The target was a phage tail protein from Bacteroidota: MTSKRYYISLDDKIIGTTELEKADAPMGIVFGQIQFNDIIFGYDFFKKYCLENIIELADSYPEDKFISTRTIEKLKVINEKGIEIKSKGNQVSGMDGDEFEITLEGVAYPFFEEEFPHHVTAYNDQFKESE

The starting binder was an antibody Fv: VH: EVQLLESGGGLVQPGGSLRLSCAASGFTLDDYSGSWVRQAPGKGLEWVSSIFDDEGPTYYADSVKGRFTISRDNSKNTLYLQMNSLRAEDTAVYYCARDDGNGGGYGLAMDVWGQGTTVTVSS VL: QAVLTQPASLSASPGASASLTCTLRSGKITEGLSVYWYQQKPGSPPQYLLRYSFYFRKQQGSGVPSRFSGSKDASANAGILLISGLQSEDEADYYCMIDKFGLAVFGGGTKLTVL

Co-folded model of the target and the binder:
């Protein structure tokens, strides 16, 4: 399987990449690890960003530096052809000293199958008996 | 308050027909998937049919394909199940359910359920 | 043939924990496969409890106590519903469900008795 690279944009600036390597295909959900392009991106950055932009957090554990956002409207994920992966919402989750993950929820069909045919195939294959 | 209310159940002879209705209130059905799930007396849950958003596909359990038709009327905020060629094994309580609205059009979370309507198929 | 297998019954004492399994009979449970759980008491419709995919992808139903939680056991190819601090009102039938791309599949259900 050929891995794909997606660019993560916040306020029209690229902040990192992801492969969106995991999915719940019937739900139109794709998610994957974030490779940030700057060490400033982490718990303190997203907590401050969400506070300043009046974005509710789904979860926050300051002692662990764990954060989970709700939808950040100015956060976009763009494929290598420059096309935005449109969704009903997004979430950034993770903690400092560990990995951060991005989730896109409610990516509509048929676009989901056009962009992520491998996720549709893998979802159906999981019900096949393995030898 | 989000609610689903089924109606249209009753006693019918084998080979007969019924149309079940599921009236939604407290939310707009348009962007939700709707499902019918049945439960025969003393038995477990059996999924029957689902319809995804206004233009989405319909799906049926093998046991009802060709006999049952799911539909929706968004102007009446109502989900329907047309049941034809009824058989004794179709005797059950029929529940309608909706998903949680977070899917990409094919999600089946079934987070809200109705009270059920009873269908009895007997000579 | 059954796609999901659940034990028919399970008994546990008040205050203890119950672990209800939902085994996928064919194929493998993956991170992206949501396992949904429903509670049904006699004479009532099913009630959504929760869904679980993995640690960052889980959702509790509205008003469902935190003593209900989901997990997976990959070695058993199963979803798990854990109920801790069992109370008498937890006595009910419990169903798991998965979504086979528009085809919902329920397990056969487990009757939990709290003795």
């Amino acid at each position: 399987m050929t891995s794909k690279r997606y660019y993560i944009s916040l306020d029209d600036k690229i902040i990192g990449t992801t492969e969106l390597e995991k999915a719940d295909a019937p739900m139109g959900i794709v998610f994957g690890q974030i490779q940030f392009n700057d060490i400033i991106f982490g718990y303190d950055f997203f907590k401050k960003y969400c506070l300043e932009n009046i974005i509710e957090l789904a979860d926050s554990y300051p002692e662990d530096k764990f954060i989970s956002t709700r939808t950040i409207e100015k956060l976009k994920v763009i494929n290598e052809k420059g096309i935005e992966i449109k969704s009903k919402g997004n979430q950034v989750s993770g903690m400092d000293g560990d990995e951060f993950e991005i989730t896109l929820e409610g990516v509509a069909y048929p676009f989901f199958e056009e962009e992520f045919p491998h996720h549709v195939t893998a979802y159906n294959d999981q019900f096949k008996e393995s030898e | 308050e989000v609610q689903l209310l089924e109606s249209g159940g009753g006693l019918v002879q084998p080979g007969g027909s019924l149309r079940l209705s599921c009236a939604a209130s407290g939310f707009t059905l348009d962007d939700y998937s709707g499902s019918w799930v049945r439960q025969a007396p003393g038995k477990g849950l059996e999924w029957v049919s689902s319809i995804f958003d206004d233009e989405g596909p319909t799906y049926y359990a093998d046991s009802v394909k060709g006999r049952f038709t799911i539909s929706r009327d968004n102007s009446k905020n109502t989900l329907y199940l047309q049941m034809n060629s009824l058989r004794a094994e179709d005797t059950a309580v029929y529940y309608c359910a909706r998903d949680d609205g977070n899917g990409g059009g094919y999600g089946l979370a079934m987070d809200v359920w109705g009270q059920g309507t009873t269908v009895t198929v007997s000579s | 043939q059954a796609v999901l297998t659940q034990p028919a019954s399970l008994s546990a004492s008040p205050g203890a924990s119950a672990s209800l399994t939902c085994t996928l009979r064919s194929g493998k449970i993956t991170e992206g496969l949501s396992v949904y759980w429903y509670q049904q008491k006699p004479g009532s419709p099913p009630q959504y409890l929760l869904r679980y995919s993995f640690y960052f992808r889980k959702q509790q139903g509205s008003g469902v106590p935190s003593r209900f939680s989901g997990s997976k056991d990959a070695s058993a190819n199963a979803g798990i519903l854990l109920i801790s601090g069992l109370q008498s009102e937890d006595e009910a039938d419990y169903y798991c469900m998965i979504d086979k791309f528009g085809l919902a599949v329920f397990g056969g259900g487990t009757k939990l008795t709290v003795l």

The site combined a largely nonpolar patch (Ala25, Pro26, Met27, Tyr109), a helix bearing Val120, Tyr123, Gln126 and Phe127, and strands presenting Lys22, Asp24, Ile29 and Phe31. Binder residues are marked HC (heavy chain) or LC (light chain) and numbered sequentially along each chain; unmarked residues are the target's. All structures and outcomes were computed, not measured.

## Variant 1

LC glutamate 31, which lay against Lys22 and formed a salt bridge with it, was changed to aspartate. Predicted binding was about the same, and the swap was not kept. The shorter acid lost the packing but still reached the lysine's charge.

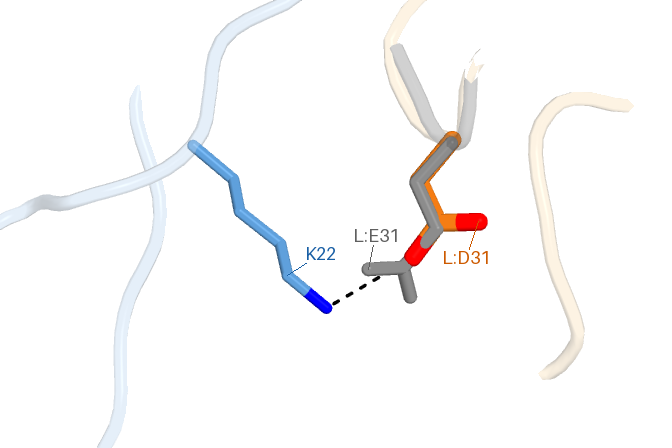
LC glutamate 31 to aspartate beside Lys22, with the old side chain gray, the new orange and target residues blue. These views use one predicted model apiece and draw its polar contacts as dashes; the text counts only contacts that most of the models share.

## Variant 2

LC phenylalanine 101, nestled among Ala25, Pro26, Tyr109, Val120 and Tyr123, was changed to alanine. The variant was predicted to bind far worse. No reliable pose emerged; a methyl group probably could not fill this nonpolar pocket.

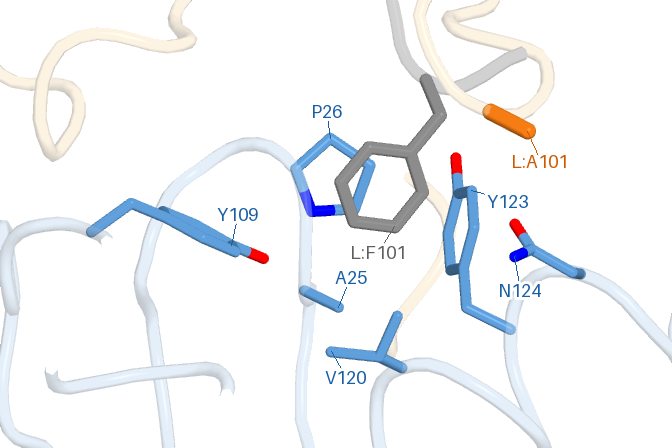
LC phenylalanine 101 to alanine, with Pro26, Tyr109 and Tyr123.

## Variant 3

LC arginine 57, which touched Ile29 and Thr103 and paired with Glu105, was changed to asparagine. The modelled interface improved, making this the working design. The amide hydrogen-bonded to Asp24, while LC Glu31 gained contact with Phe31 and LC Arg51 with Met27. A smaller residue may have let these neighbors settle closer, outweighing the lost salt bridge.

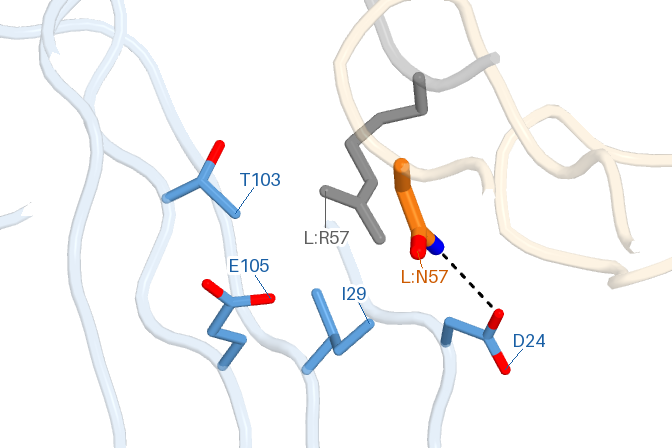
LC arginine 57 to asparagine, with Asp24, Ile29 and Glu105.

## Variant 4

Three swaps came together: LC serine 26 to asparagine, LC glycine 27 to glutamine and LC phenylalanine 101 to leucine. The serine had hydrogen-bonded to Glu129 and the Phe127 backbone, the glycine had grazed Gln126 through Lys128, and the phenylalanine had filled its pocket. A large predicted loss followed. The binder could not be placed confidently, and no single swap could be blamed.

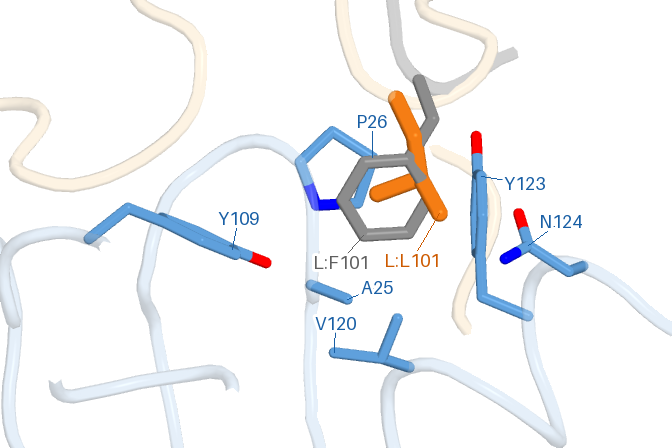
LC phenylalanine 101 to leucine, with Pro26, Tyr109 and Tyr123.

## Variant 5

HC asparagine 102, in slight contact with Met27, Lys88 and Gly106, was changed to glutamate. The swap was predicted to be harmless but was not adopted. The acid only brushed Lys88 and Gly106, forming no salt bridge.

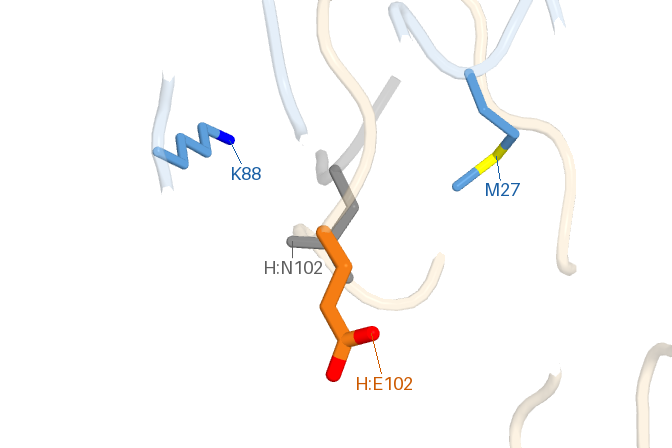
HC asparagine 102 to glutamate, with Met27 and Lys88.

## Variant 6

This variant combined LC threonine 30 to histidine, LC glycine 32 to arginine and, in the pocket, LC phenylalanine 101 to tyrosine. The threonine had hydrogen-bonded to Gln126, and the glycine had skimmed Ala23, Asp24 and Tyr123. The modelled interface deteriorated sharply, leaving no dependable pose. All three swaps added bulk, so crowding was plausible, though its source was unresolved.

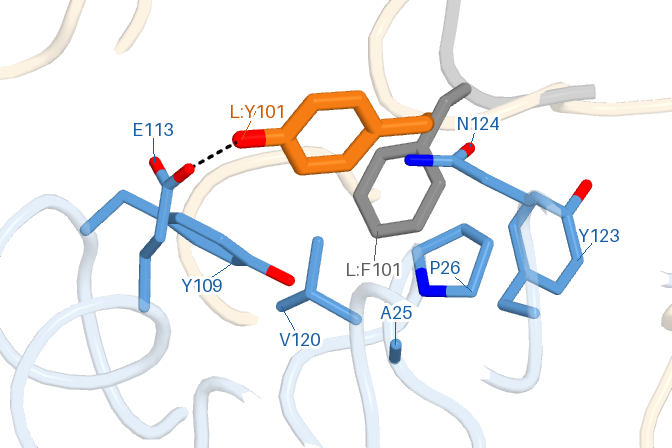
LC phenylalanine 101 to tyrosine, with Tyr109, Glu113 and Tyr123.

## Variant 7

LC phenylalanine 101, whose pocket contacts in the working design included Asn124, was changed to glycine. This was predicted to weaken binding. Glycine barely reached Tyr123 and Asn124, and new packing of LC Asp99 against Pro26 apparently could not replace the ring.

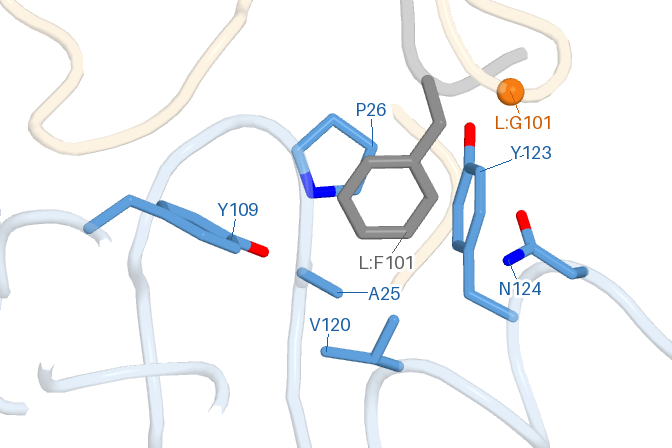
LC phenylalanine 101 to glycine, with Pro26, Tyr123 and Asn124.

## Variant 8

The swaps were HC tyrosine 106 to phenylalanine, HC glycine 107 to tyrosine and LC leucine 33 to isoleucine. The old tyrosine had rested on Pro26 and Tyr109, the glycine lightly on Pro26 and Met27, and the leucine on Tyr123 and Phe127. The combination was predicted to bind much worse. HC Phe106 kept only Tyr109, HC Tyr107 met Met27, and LC Ile33 traded Tyr123 for Gln126, against which LC Thr30 no longer packed. Poorer coverage of Pro26 and Tyr123 may have contributed.

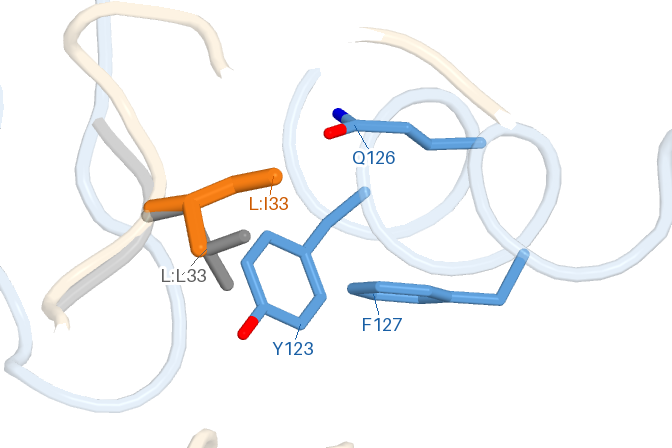
LC leucine 33 to isoleucine, with Tyr123, Gln126 and Phe127.

## Variant 9

LC glycine 27, at the fringe of Gln126, Phe127 and Lys128, was changed to methionine. The predicted loss was large. Methionine lay against Gln126 and Phe127, but LC Lys28 lost its backbone hydrogen bond to Gln126, LC Thr30 its packing there, and LC Leu33 its contact with Phe127. The added side chain probably wedged the loop away from the helix.

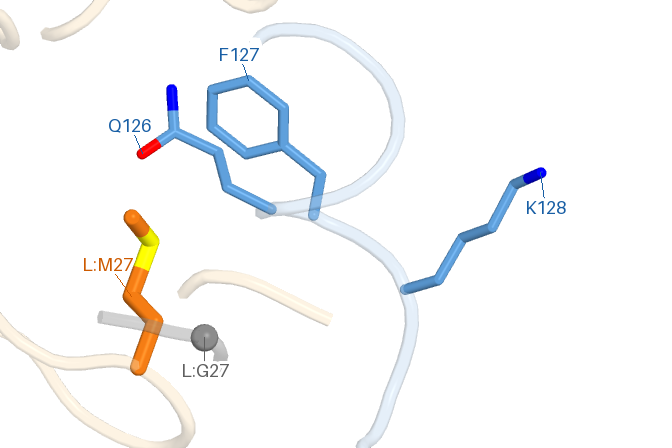
LC glycine 27 to methionine, with Gln126, Phe127 and Lys128.

## Variant 10

LC lysine 28 to isoleucine accompanied LC glutamate 31 to aspartate and LC phenylalanine 101 to glycine. The lysine had bonded to Gln126 through its backbone, the glutamate had engaged Lys22 and Phe31, and the ring had occupied the pocket. Together the swaps were predicted to be very harmful. No trustworthy pose was found; removing the ring, already costly alone, likely contributed.

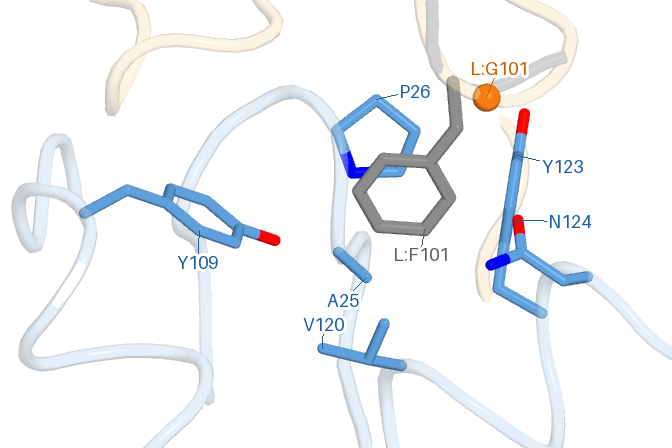
LC phenylalanine 101 to glycine, with Ala25, Tyr109 and Val120.

## Variant 11

LC aspartate 99, whose backbone hydrogen-bonded to Tyr123, was changed to asparagine. The swap was predicted to strengthen binding and entered the working design. Asparagine kept that bond and leaned on Pro26, which gained a backbone hydrogen bond with HC Tyr106, although LC Arg51 left Met27. A neutral amide probably suited these nonpolar surroundings better than a charge.

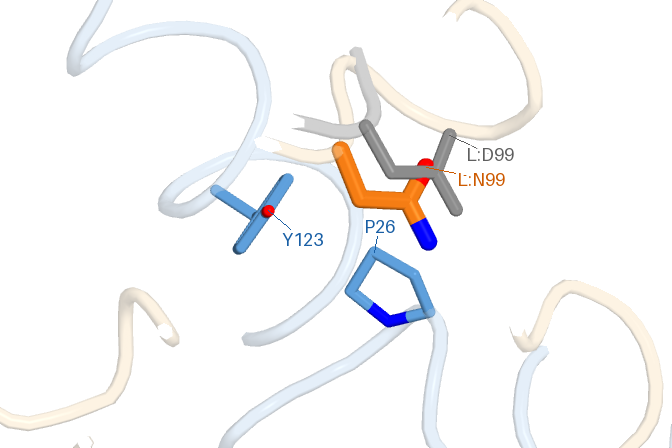
LC aspartate 99 to asparagine, with Pro26 and Tyr123.

## Variant 12

HC glycine 101 to asparagine came with LC isoleucine 29 to methionine and LC phenylalanine 54 to serine. The glycine backbone had bonded to Lys88, the isoleucine had grazed Gln126, and the ring had rested on Phe31. A predicted gain made this the working design.

The new residues scarcely touched the target. Elsewhere, HC Asn102 and LC Arg51 settled on Met27 and HC Gly107 made a backbone hydrogen bond with Pro26, while HC Gly103 and HC Gly104 lost theirs to Lys88 and Met27. The benefit may have come from loop rearrangement, but could not be assigned to one swap.

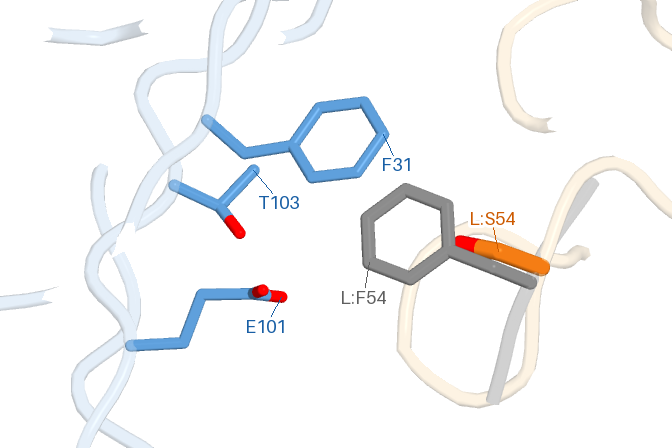
LC phenylalanine 54 to serine, with Phe31, Glu101 and Thr103.

## Variant 13

The swaps were LC glutamate 31 to aspartate, LC asparagine 57 to leucine and LC phenylalanine 101 to glycine. The glutamate had touched Lys22 and Phe31, the asparagine by now Ile29, and the ring its pocket. The modelled interface deteriorated. Aspartate preserved its contacts and leucine added Phe31, but glycine left the pocket nearly empty, and LC Lys28, LC Thr30 and LC Leu33 each lost an interaction with Gln126. The missing ring was a likely contributor.

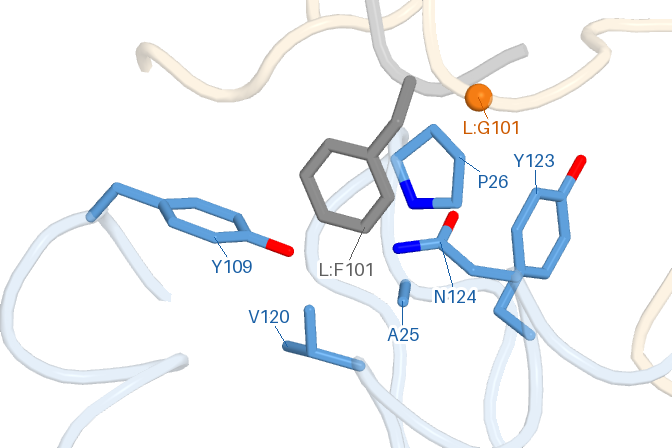
LC phenylalanine 101 to glycine, with Pro26, Val120 and Tyr123.

## Variant 14

LC serine 53, which had no stable target contact, was changed to arginine. Predicted binding held level, and the working design stood. Arginine formed a salt bridge with Asp24 and touched Phe31, but LC Glu31 lost Phe31 and LC Arg51 lost Met27. Even with some new packing elsewhere, gains and losses seemed to cancel.

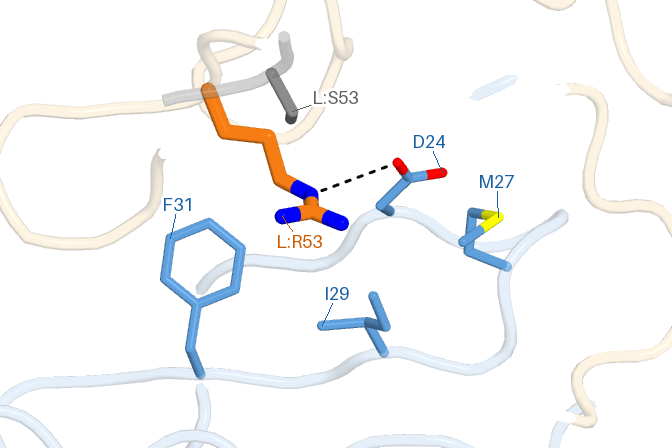
LC serine 53 to arginine, with Asp24, Met27 and Phe31.

## Variant 15

LC asparagine 99, which touched Pro26 and bonded through its backbone to Tyr123, was changed to glutamine. The variant was predicted to bind worse. Both contacts persisted, so they did not explain the loss; the longer side chain may have fitted less comfortably.

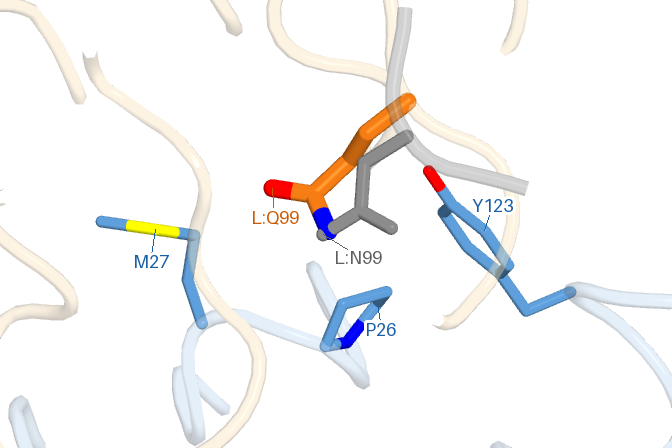
LC asparagine 99 to glutamine, with Pro26, Met27 and Tyr123.

## Variant 16

LC glutamate 31, paired with Lys22 and resting on Phe31, was again changed to aspartate alone. The modelled interface was neither better nor worse, and glutamate stayed. The salt bridge survived, while the lost Phe31 contact appeared dispensable.

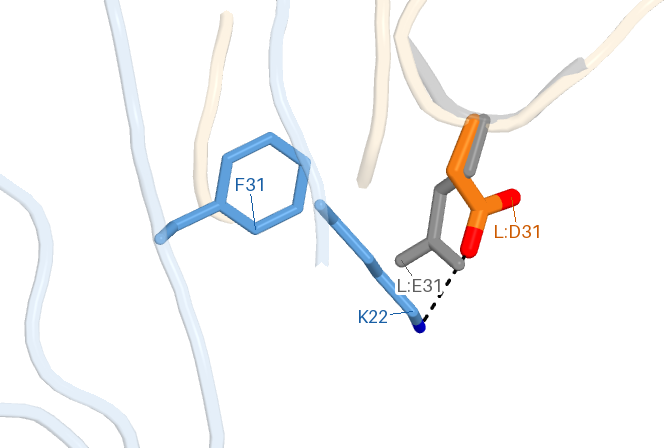
LC glutamate 31 to aspartate, with Lys22 and Phe31.

## Variant 17

LC glutamate 31, with those same partners, was changed to threonine. The swap was predicted to be neutral and was not kept. Threonine touched both Lys22 and Phe31 without a salt bridge, suggesting that the charge pair added little.

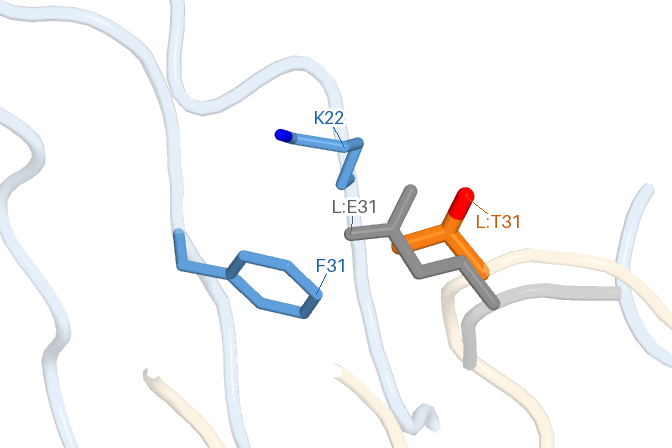
LC glutamate 31 to threonine, with Lys22 and Phe31.

## The final design

Variant 12 was the best overall and was predicted to bind far better than the start. It carried HC Asn101, LC Met29, LC Ser54, LC Asn57 and LC Asn99.

Its sequence was: VH: EVQLLESGGGLVQPGGSLRLSCAASGFTLDDYSGSWVRQAPGKGLEWVSSIFDDEGPTYYADSVKGRFTISRDNSKNTLYLQMNSLRAEDTAVYYCARDDNNGGGYGLAMDVWGQGTTVTVSS VL: QAVLTQPASLSASPGASASLTCTLRSGKMTEGLSVYWYQQKPGSPPQYLLRYSSYFNKQQGSGVPSRFSGSKDASANAGILLISGLQSEDEADYYCMINKFGLAVFGGGTKLTVL

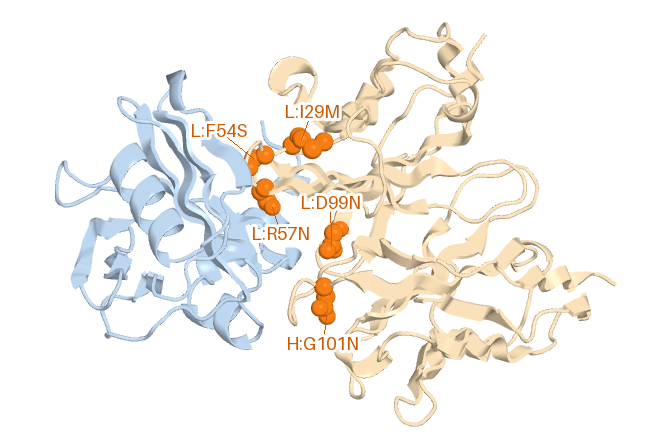
The final complex, target pale blue and binder pale orange, with side chains differing from the start as orange spheres.

The predictions favored LC Phe101 in the pocket formed by Ala25, Pro26, Tyr109, Val120 and Tyr123. Every variant lacking it fared worse, although leucine and tyrosine were tried only alongside other swaps. Along the helix, they favored a compact LC Gly27, with the LC Lys28 backbone and LC Thr30 bonding to Gln126 and nonpolar LC Leu33 covering Tyr123 and Phe127. HC Tyr106 and HC Gly107 held Pro26 through backbone bonds, though neither was tested alone.

Short, neutral asparagine was preferred to arginine at LC 57, and to aspartate or glutamine at LC 99. LC 31 accepted either acid or threonine, and added charges at HC 102 or LC 53 brought no predicted gain. The clearest things to avoid, by these predictions, were emptying the pocket and adding bulk where the LC loop passed closely over Gln126 and Phe127.